# Side-chain swaps in a minibinder against ferrous iron transport protein A

The site on ferrous iron transport protein A from Bacillota posed a problem of mixed chemistry. Its strands and loops placed nonpolar isoleucine, alanine and proline beside charged side chains and exposed backbone, so a binder had to cover greasy surface without stranding polar groups away from water.

The target sequence was: MISREVIYMNNKRLAMSSLPIGREGIVISIEANEHRRRFFDLGILPDTIVRAERYSPTGNPIAFNIRGTIIAIRRDEASNVLINMI

The starting 92-residue minibinder was: SEEDEDFNKQLKKLPKETQQLIKELRKKAKKKGKKFQVAVDTEGEIFILITGKGSTKSIHINKKGRVRRSPPDKEAGELELDMPLKDFVKSQ

This is the structural model for those sequences.
Amino acid sequence: MISREVIYMNNKRLAMSSLPIGREGIVISIEANEHRRRFFDLGILPDTIVRAERYSPTGNPIAFNIRGTIIAIRRDEASNVLINMI
Amino acid sequence: SEEDEDFNKQLKKLPKETQQLIKELRKKAKKKGKKFQVAVDTEGEIFILITGKGSTKSIHINKKGRVRRSPPDKEAGELELDMPLKDFVKSQ
């Protein structure tokens, strides 16, 4: 049975590409495609905390902060990562 | 150091002239006691994060080697800064 807590968490779920600057999110899942391995190598795993640090002037790429280290990710790639916004 | 190893790893993704310019910018930031991080995406676009006491400055460099910045209250695409990286480094 789906609990009310699961429903509440879904209201905060969004693609990592949509995380507003200055906000943090917890990674829920990464789409199972050819890019998944690269995200794991970058240290982006389920339960990882990510923060949106800066958008480029065009909005692509996006700089994310993970454990104090910044990583630059294209918007279309970041859309493959589902997060729960904190 | 781990910080130097990460910095060098990111720089190796870039053309040599760009590497030299970023190293120069890093030297200037470190003389001021600031932390310097570089991140390069899969298309060769660059973010630089310069962190000091109570302040953080971010710089974006596109794949044509231009430093670009939008005003904080403007949509993406409107620029308050757009110059070659070489000129930006000289201005610092």

All structures and binding changes were computed by a structure prediction model, not measured. Each trial altered the best design so far, called the baseline, and every swap was in the binder.

## Trial 1: Q37W

Q37, in the first strand, hydrogen-bonded to the backbone of target G68 and I70 and lay against I70. With tryptophan there, predicted affinity fell sharply. No reliable complex emerged, probably because the bulky ring could not reproduce the amide's bonds.

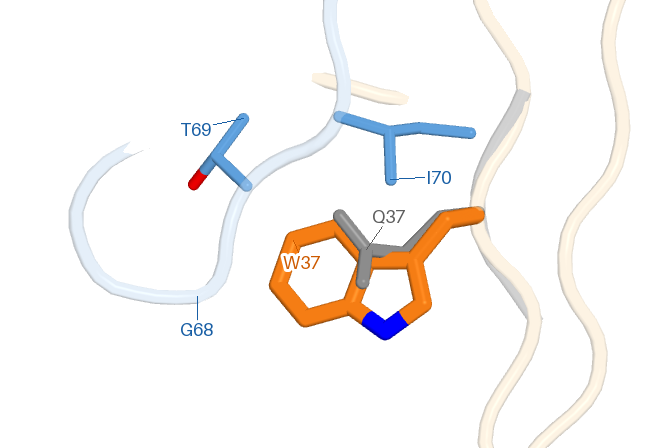
Q37W overlaid on the earlier pose near target G68, T69 and I70, with the old side chain gray, the new one orange and target residues blue. In every panel, a dashed line is a polar contact in that particular model; only those that persist from model to model count as bonds in the text.

## Trial 2: Q37R+E43K

Arginine replaced the same glutamine, and lysine replaced E43, a loop residue resting on target R74. The pair scored far below the baseline and could not be placed with confidence. Lost backbone bonds, repulsion from target R74, or both may have contributed.

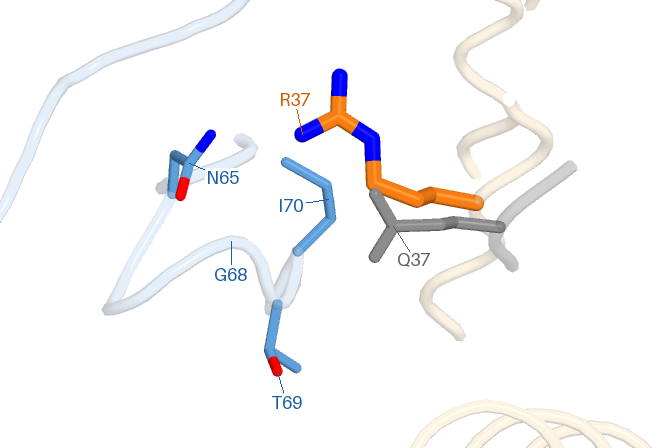
Q37R near target N65, G68, T69 and I70.

## Trial 3: K35L

K35, in the first strand, only grazed target G68. Leucine left predicted affinity about the same and was not kept. It made no lasting contact, suggesting a peripheral position, although a few contacts shifted elsewhere.

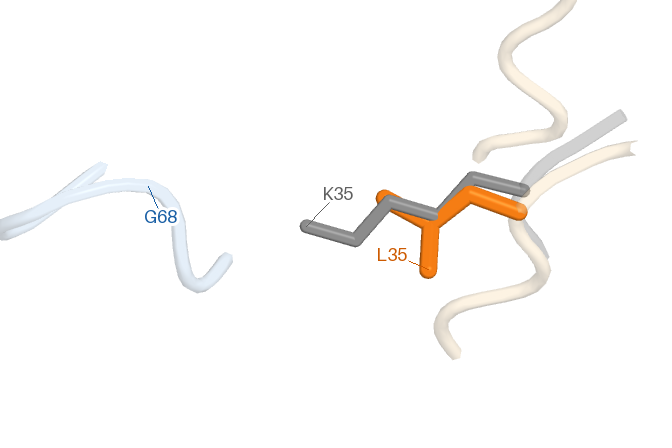
K35L beside target G68.

## Trial 4: E75P

The loop residue E75 had no consistent partner on the target. Predicted affinity rose with proline, and the swap joined the baseline. P75 also lacked steady contacts here, so the benefit may have come from stiffening the loop.

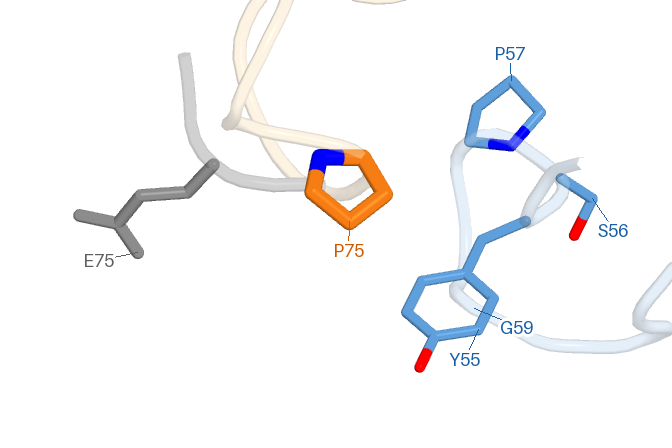
E75P near target Y55, S56 and P57, with the old binder overlaid on the new pose.

## Trial 5: R69P+L79V

R69, in the fourth strand, brushed target P57, while the loop residue L79 rested against it. The double swap scored below the baseline. Neither new residue held that contact, and binder Q37 lost its bond to target I70. Proline may have distorted the strand, or valine may have been too short.

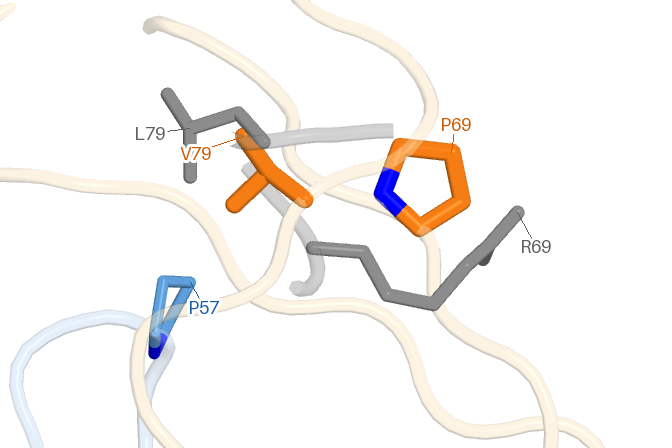
R69P+L79V around target P57.

## Trial 6: Q37S+D41L

Along the first strand, Q37 bonded to the target backbone, while D41 touched target P61 and A72 and formed a salt bridge with R74. Replacing both left predicted affinity far lower. No dependable pose remained, plausibly because two polar anchors were disturbed, though their shares could not be separated.

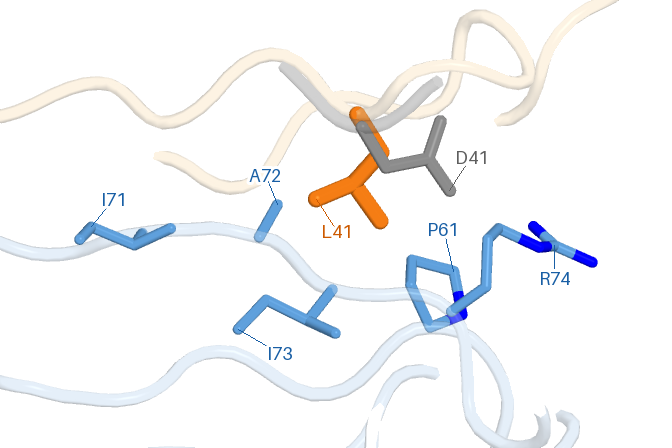
D41L overlaid on the earlier pose near target P61, A72 and R74.

## Trial 7: T42D

From its loop, T42 lightly touched target R38, R74 and E77. Predicted affinity fell steeply with aspartate, and the binder's placement became uncertain. Despite the nearby arginines, repulsion from target E77 or the binder's own acidic residues may have dominated.

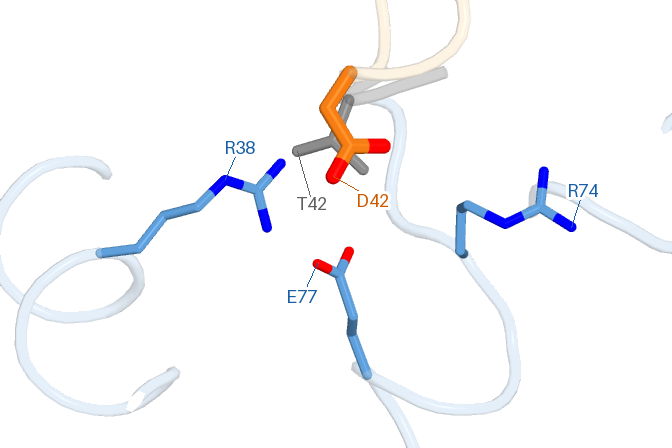
T42D among target R38, R74 and E77.

## Trial 8: E45D

E45, in the second strand, leaned on target P61. Shortened to aspartate, it scored far below the baseline. D45 kept that contact and formed a salt bridge with target R74, so the contacts did not explain the loss.

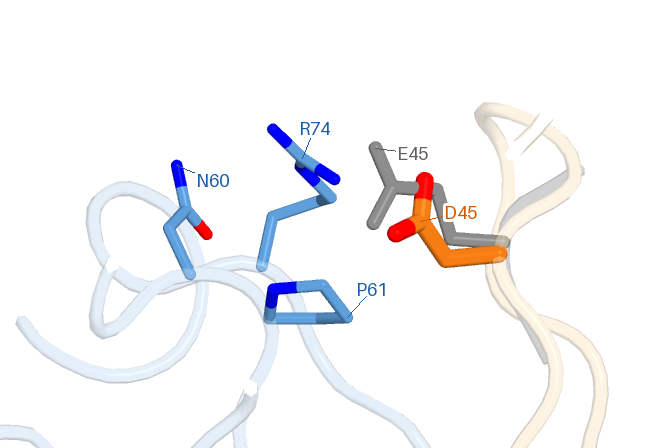
E45D near target N60, P61 and R74.

## Trial 9: D6Q

D6 sat in the first helix without a regular target contact. Predicted affinity was higher with glutamine, which was carried forward. Q6 showed no steady contact in this trial either, leaving an indirect effect on charge or helix stability as a possible cause.

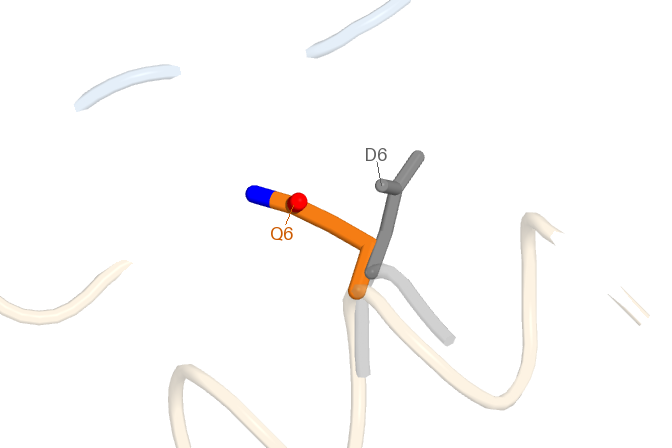
D6Q, with no target residue close enough to draw.

## Trial 10: E43K

This swap reversed the charge of E43, which lay against target R74. Predicted affinity fell. Lysine still touched that arginine, and binder E45 gained a salt bridge to it, but the adjacent positive charges were probably unfavorable.

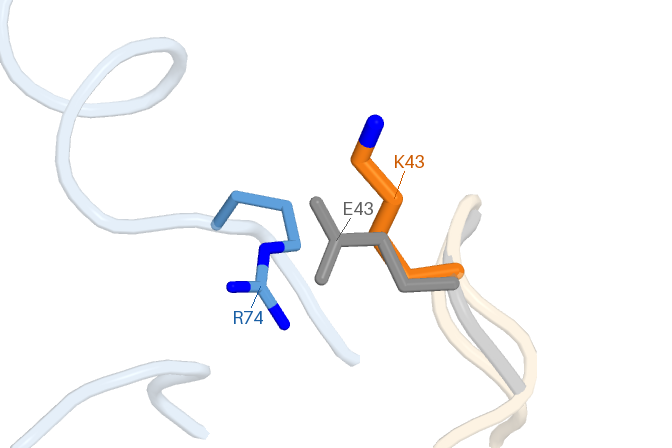
E43K beside target R74.

## Trial 11: E45D

E45, still against target P61, was shortened in the baseline that now carried Q6. The variant scored far below it. Aspartate retained the contact, this time without a salt bridge. Since charge was conserved, glutamate's extra reach may have mattered.

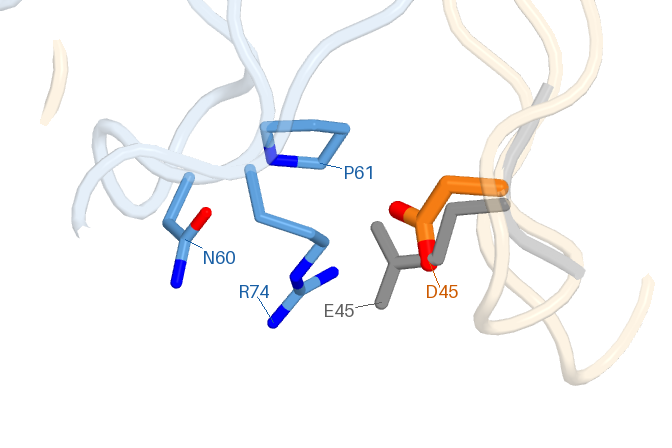
E45D alongside target N60, P61 and R74.

## Trial 12: D73N

D73, a loop residue with no persistent target contact, became neutral asparagine. Predicted affinity was essentially unchanged, and the baseline stood. N73 found no partner either, suggesting that this charge mattered little.

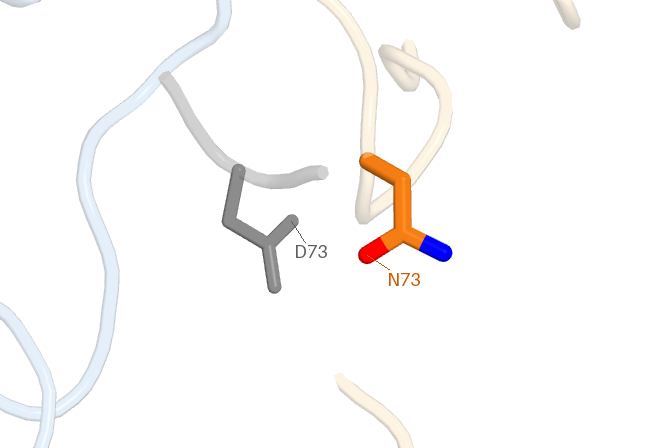
D73N, with the old binder overlaid on the new pose and no target residue near enough to draw.

## Trial 13: L49F+H60F

L49, in the second strand, contacted target E53 and I70; H60, in the third, contacted target S56 and P57. With two phenylalanines the design scored above the baseline and replaced it. Both kept those contacts, while F49 added target A63 and F60 added target P61. Binder T42 settled against target R38, and binder E45 exchanged its contact with target P61 for a salt bridge to R74. The rings probably covered nonpolar surface more fully, but neither swap could be credited alone.

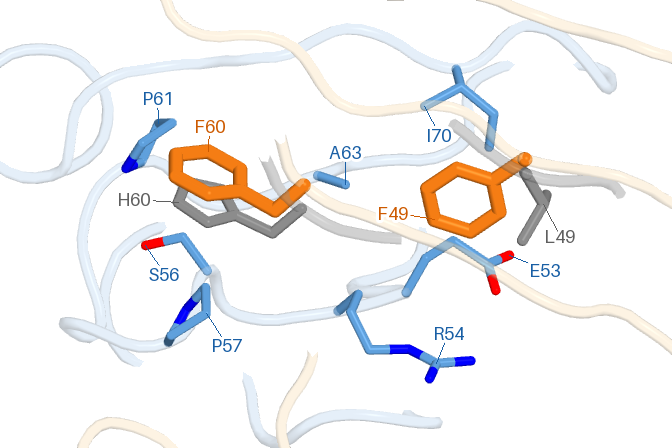
L49F+H60F near target E53, S56, P57, P61, A63 and I70.

## Trial 14: E43W

Tryptophan took the place of E43 beside target R74. Predicted affinity was much lower, and no convincing pose was found. Together with the lysine result, this suggested a preference for an acid next to that arginine.

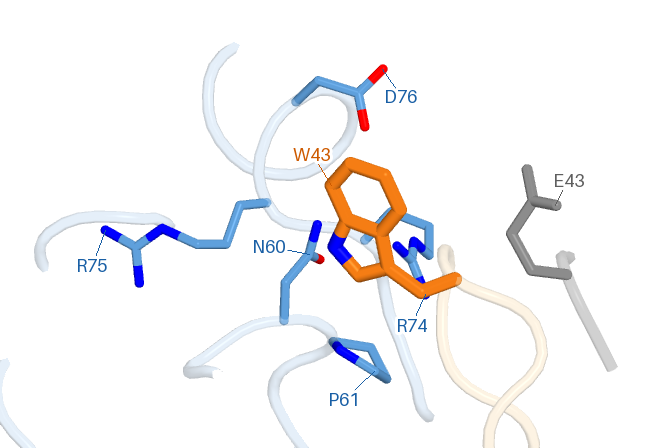
E43W overlaid on the earlier pose near target N60, P61 and R74.

## Trial 15: F47Y

F47, in the second strand, nestled among target Y55, S56, P61, I62, A63 and A72. Tyrosine added only a hydroxyl, yet predicted affinity fell drastically. The complex could not be modelled reliably, perhaps because the hydroxyl had neither room nor a hydrogen-bond partner.

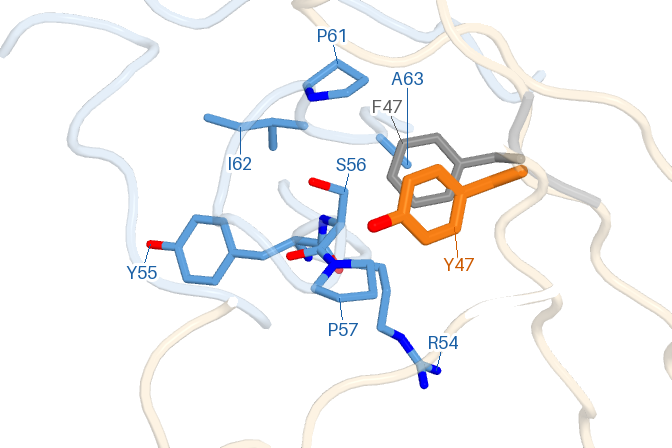
F47Y overlaid on the earlier pose near target Y55, S56, P61, I62 and A63.

## Trial 16: P72Y

The loop residue P72 made glancing contact with target R54. Its tyrosine variant scored far below the baseline. The binder adopted a different pose, with Y72 touching target N60, P61 and R74 and making a backbone hydrogen bond to N60. These contacts apparently could not make up for the original arrangement.

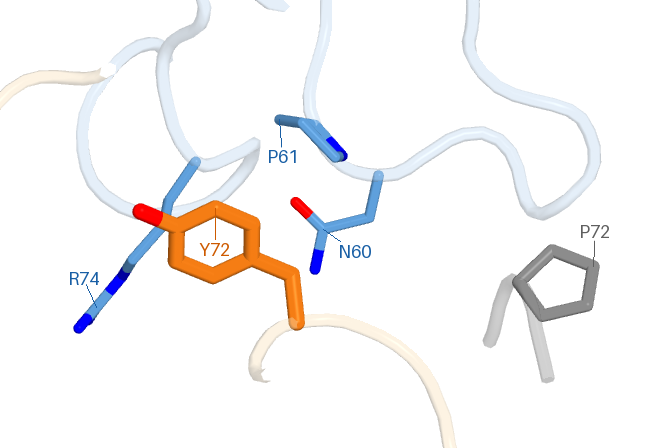
P72Y near target N60, P61 and R74, with the old binder overlaid on the new pose.

## Trial 17: A39F+V40W

In the first strand, A39 fitted against target I70, I71 and A72, while V40 skimmed target A72. Predicted affinity fell heavily when both were enlarged. No trustworthy pose remained; crowding between the strands was a likely cause, though either swap could have been responsible.

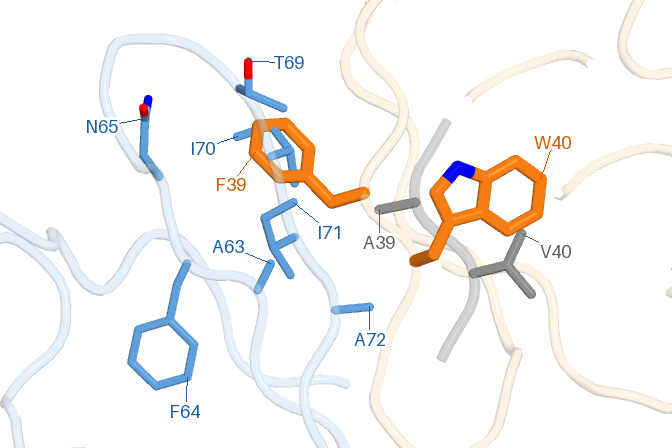
A39F+V40W overlaid on the earlier pose near target I70, I71 and A72.

## Trial 18: F49R

F49 covered target E53, A63 and I70. With arginine, predicted affinity was far lower. R49 formed a salt bridge with target E53 but no longer reached A63. Binder F47 also lost target Y55 and S56, and binder Q37 its bond to target I70. The charge pair seemed a poor exchange for this packing.

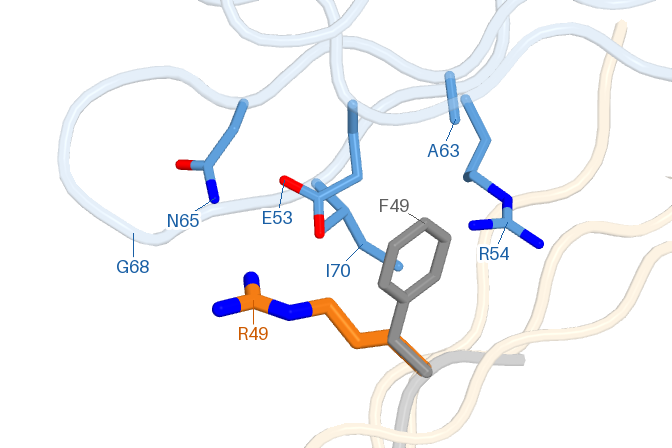
F49R near target E53, A63 and I70.

## Trial 19: S58F

S58, in the third strand, hydrogen-bonded to target R54. Phenylalanine there scored far below the baseline. Its ring lay on target A63, I70 and A72 in a shifted pose, and binder Q37, T42 and F49 each lost an interaction. It probably competed for surface that the binder already occupied.

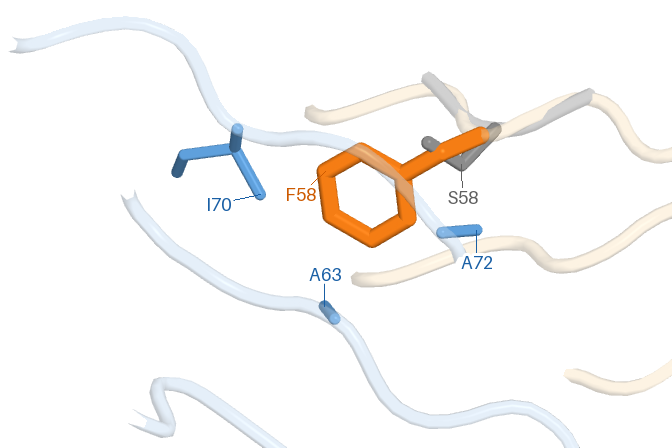
S58F near target A63, I70 and A72, with the old binder overlaid on the new pose.

## D6Q+L49F+H60F+E75P

The best design came from trial 13 and combined these four swaps, with predicted affinity far higher than at the start.

Its sequence was: SEEDEQFNKQLKKLPKETQQLIKELRKKAKKKGKKFQVAVDTEGEIFIFITGKGSTKSIFINKKGRVRRSPPDKPAGELELDMPLKDFVKSQ

In its confidently modelled interface, binder Q6 touched target T69 and binder P75 touched target Y55, although neither contact had been steady when those swaps were introduced.

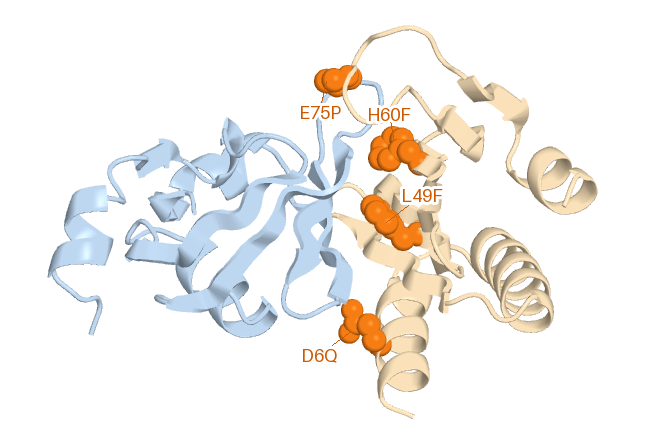
The final complex, with the target pale blue, the binder pale orange and the changed side chains as orange spheres.

The predictions favored a nonpolar center, with binder F47, F49 and F60 spread over target P57, P61, A63, I70 and A72, and small A39 against the target strand. Around it they favored precise polar partners: the binder's Q37 amide for the backbone of target G68 and I70, its small S58 for target R54, and its acidic D41, E43 and E45 around target R74, with the longer acid at position 45.

They disfavored a hydroxyl on the ring at binder position 47, arginine at 49, aspartate at 42, lysine or tryptophan at 43, and large rings at 37, 58, 72 or at 39 and 40 together. A new salt bridge or extra contacts did not improve predicted binding when the existing fit was disturbed.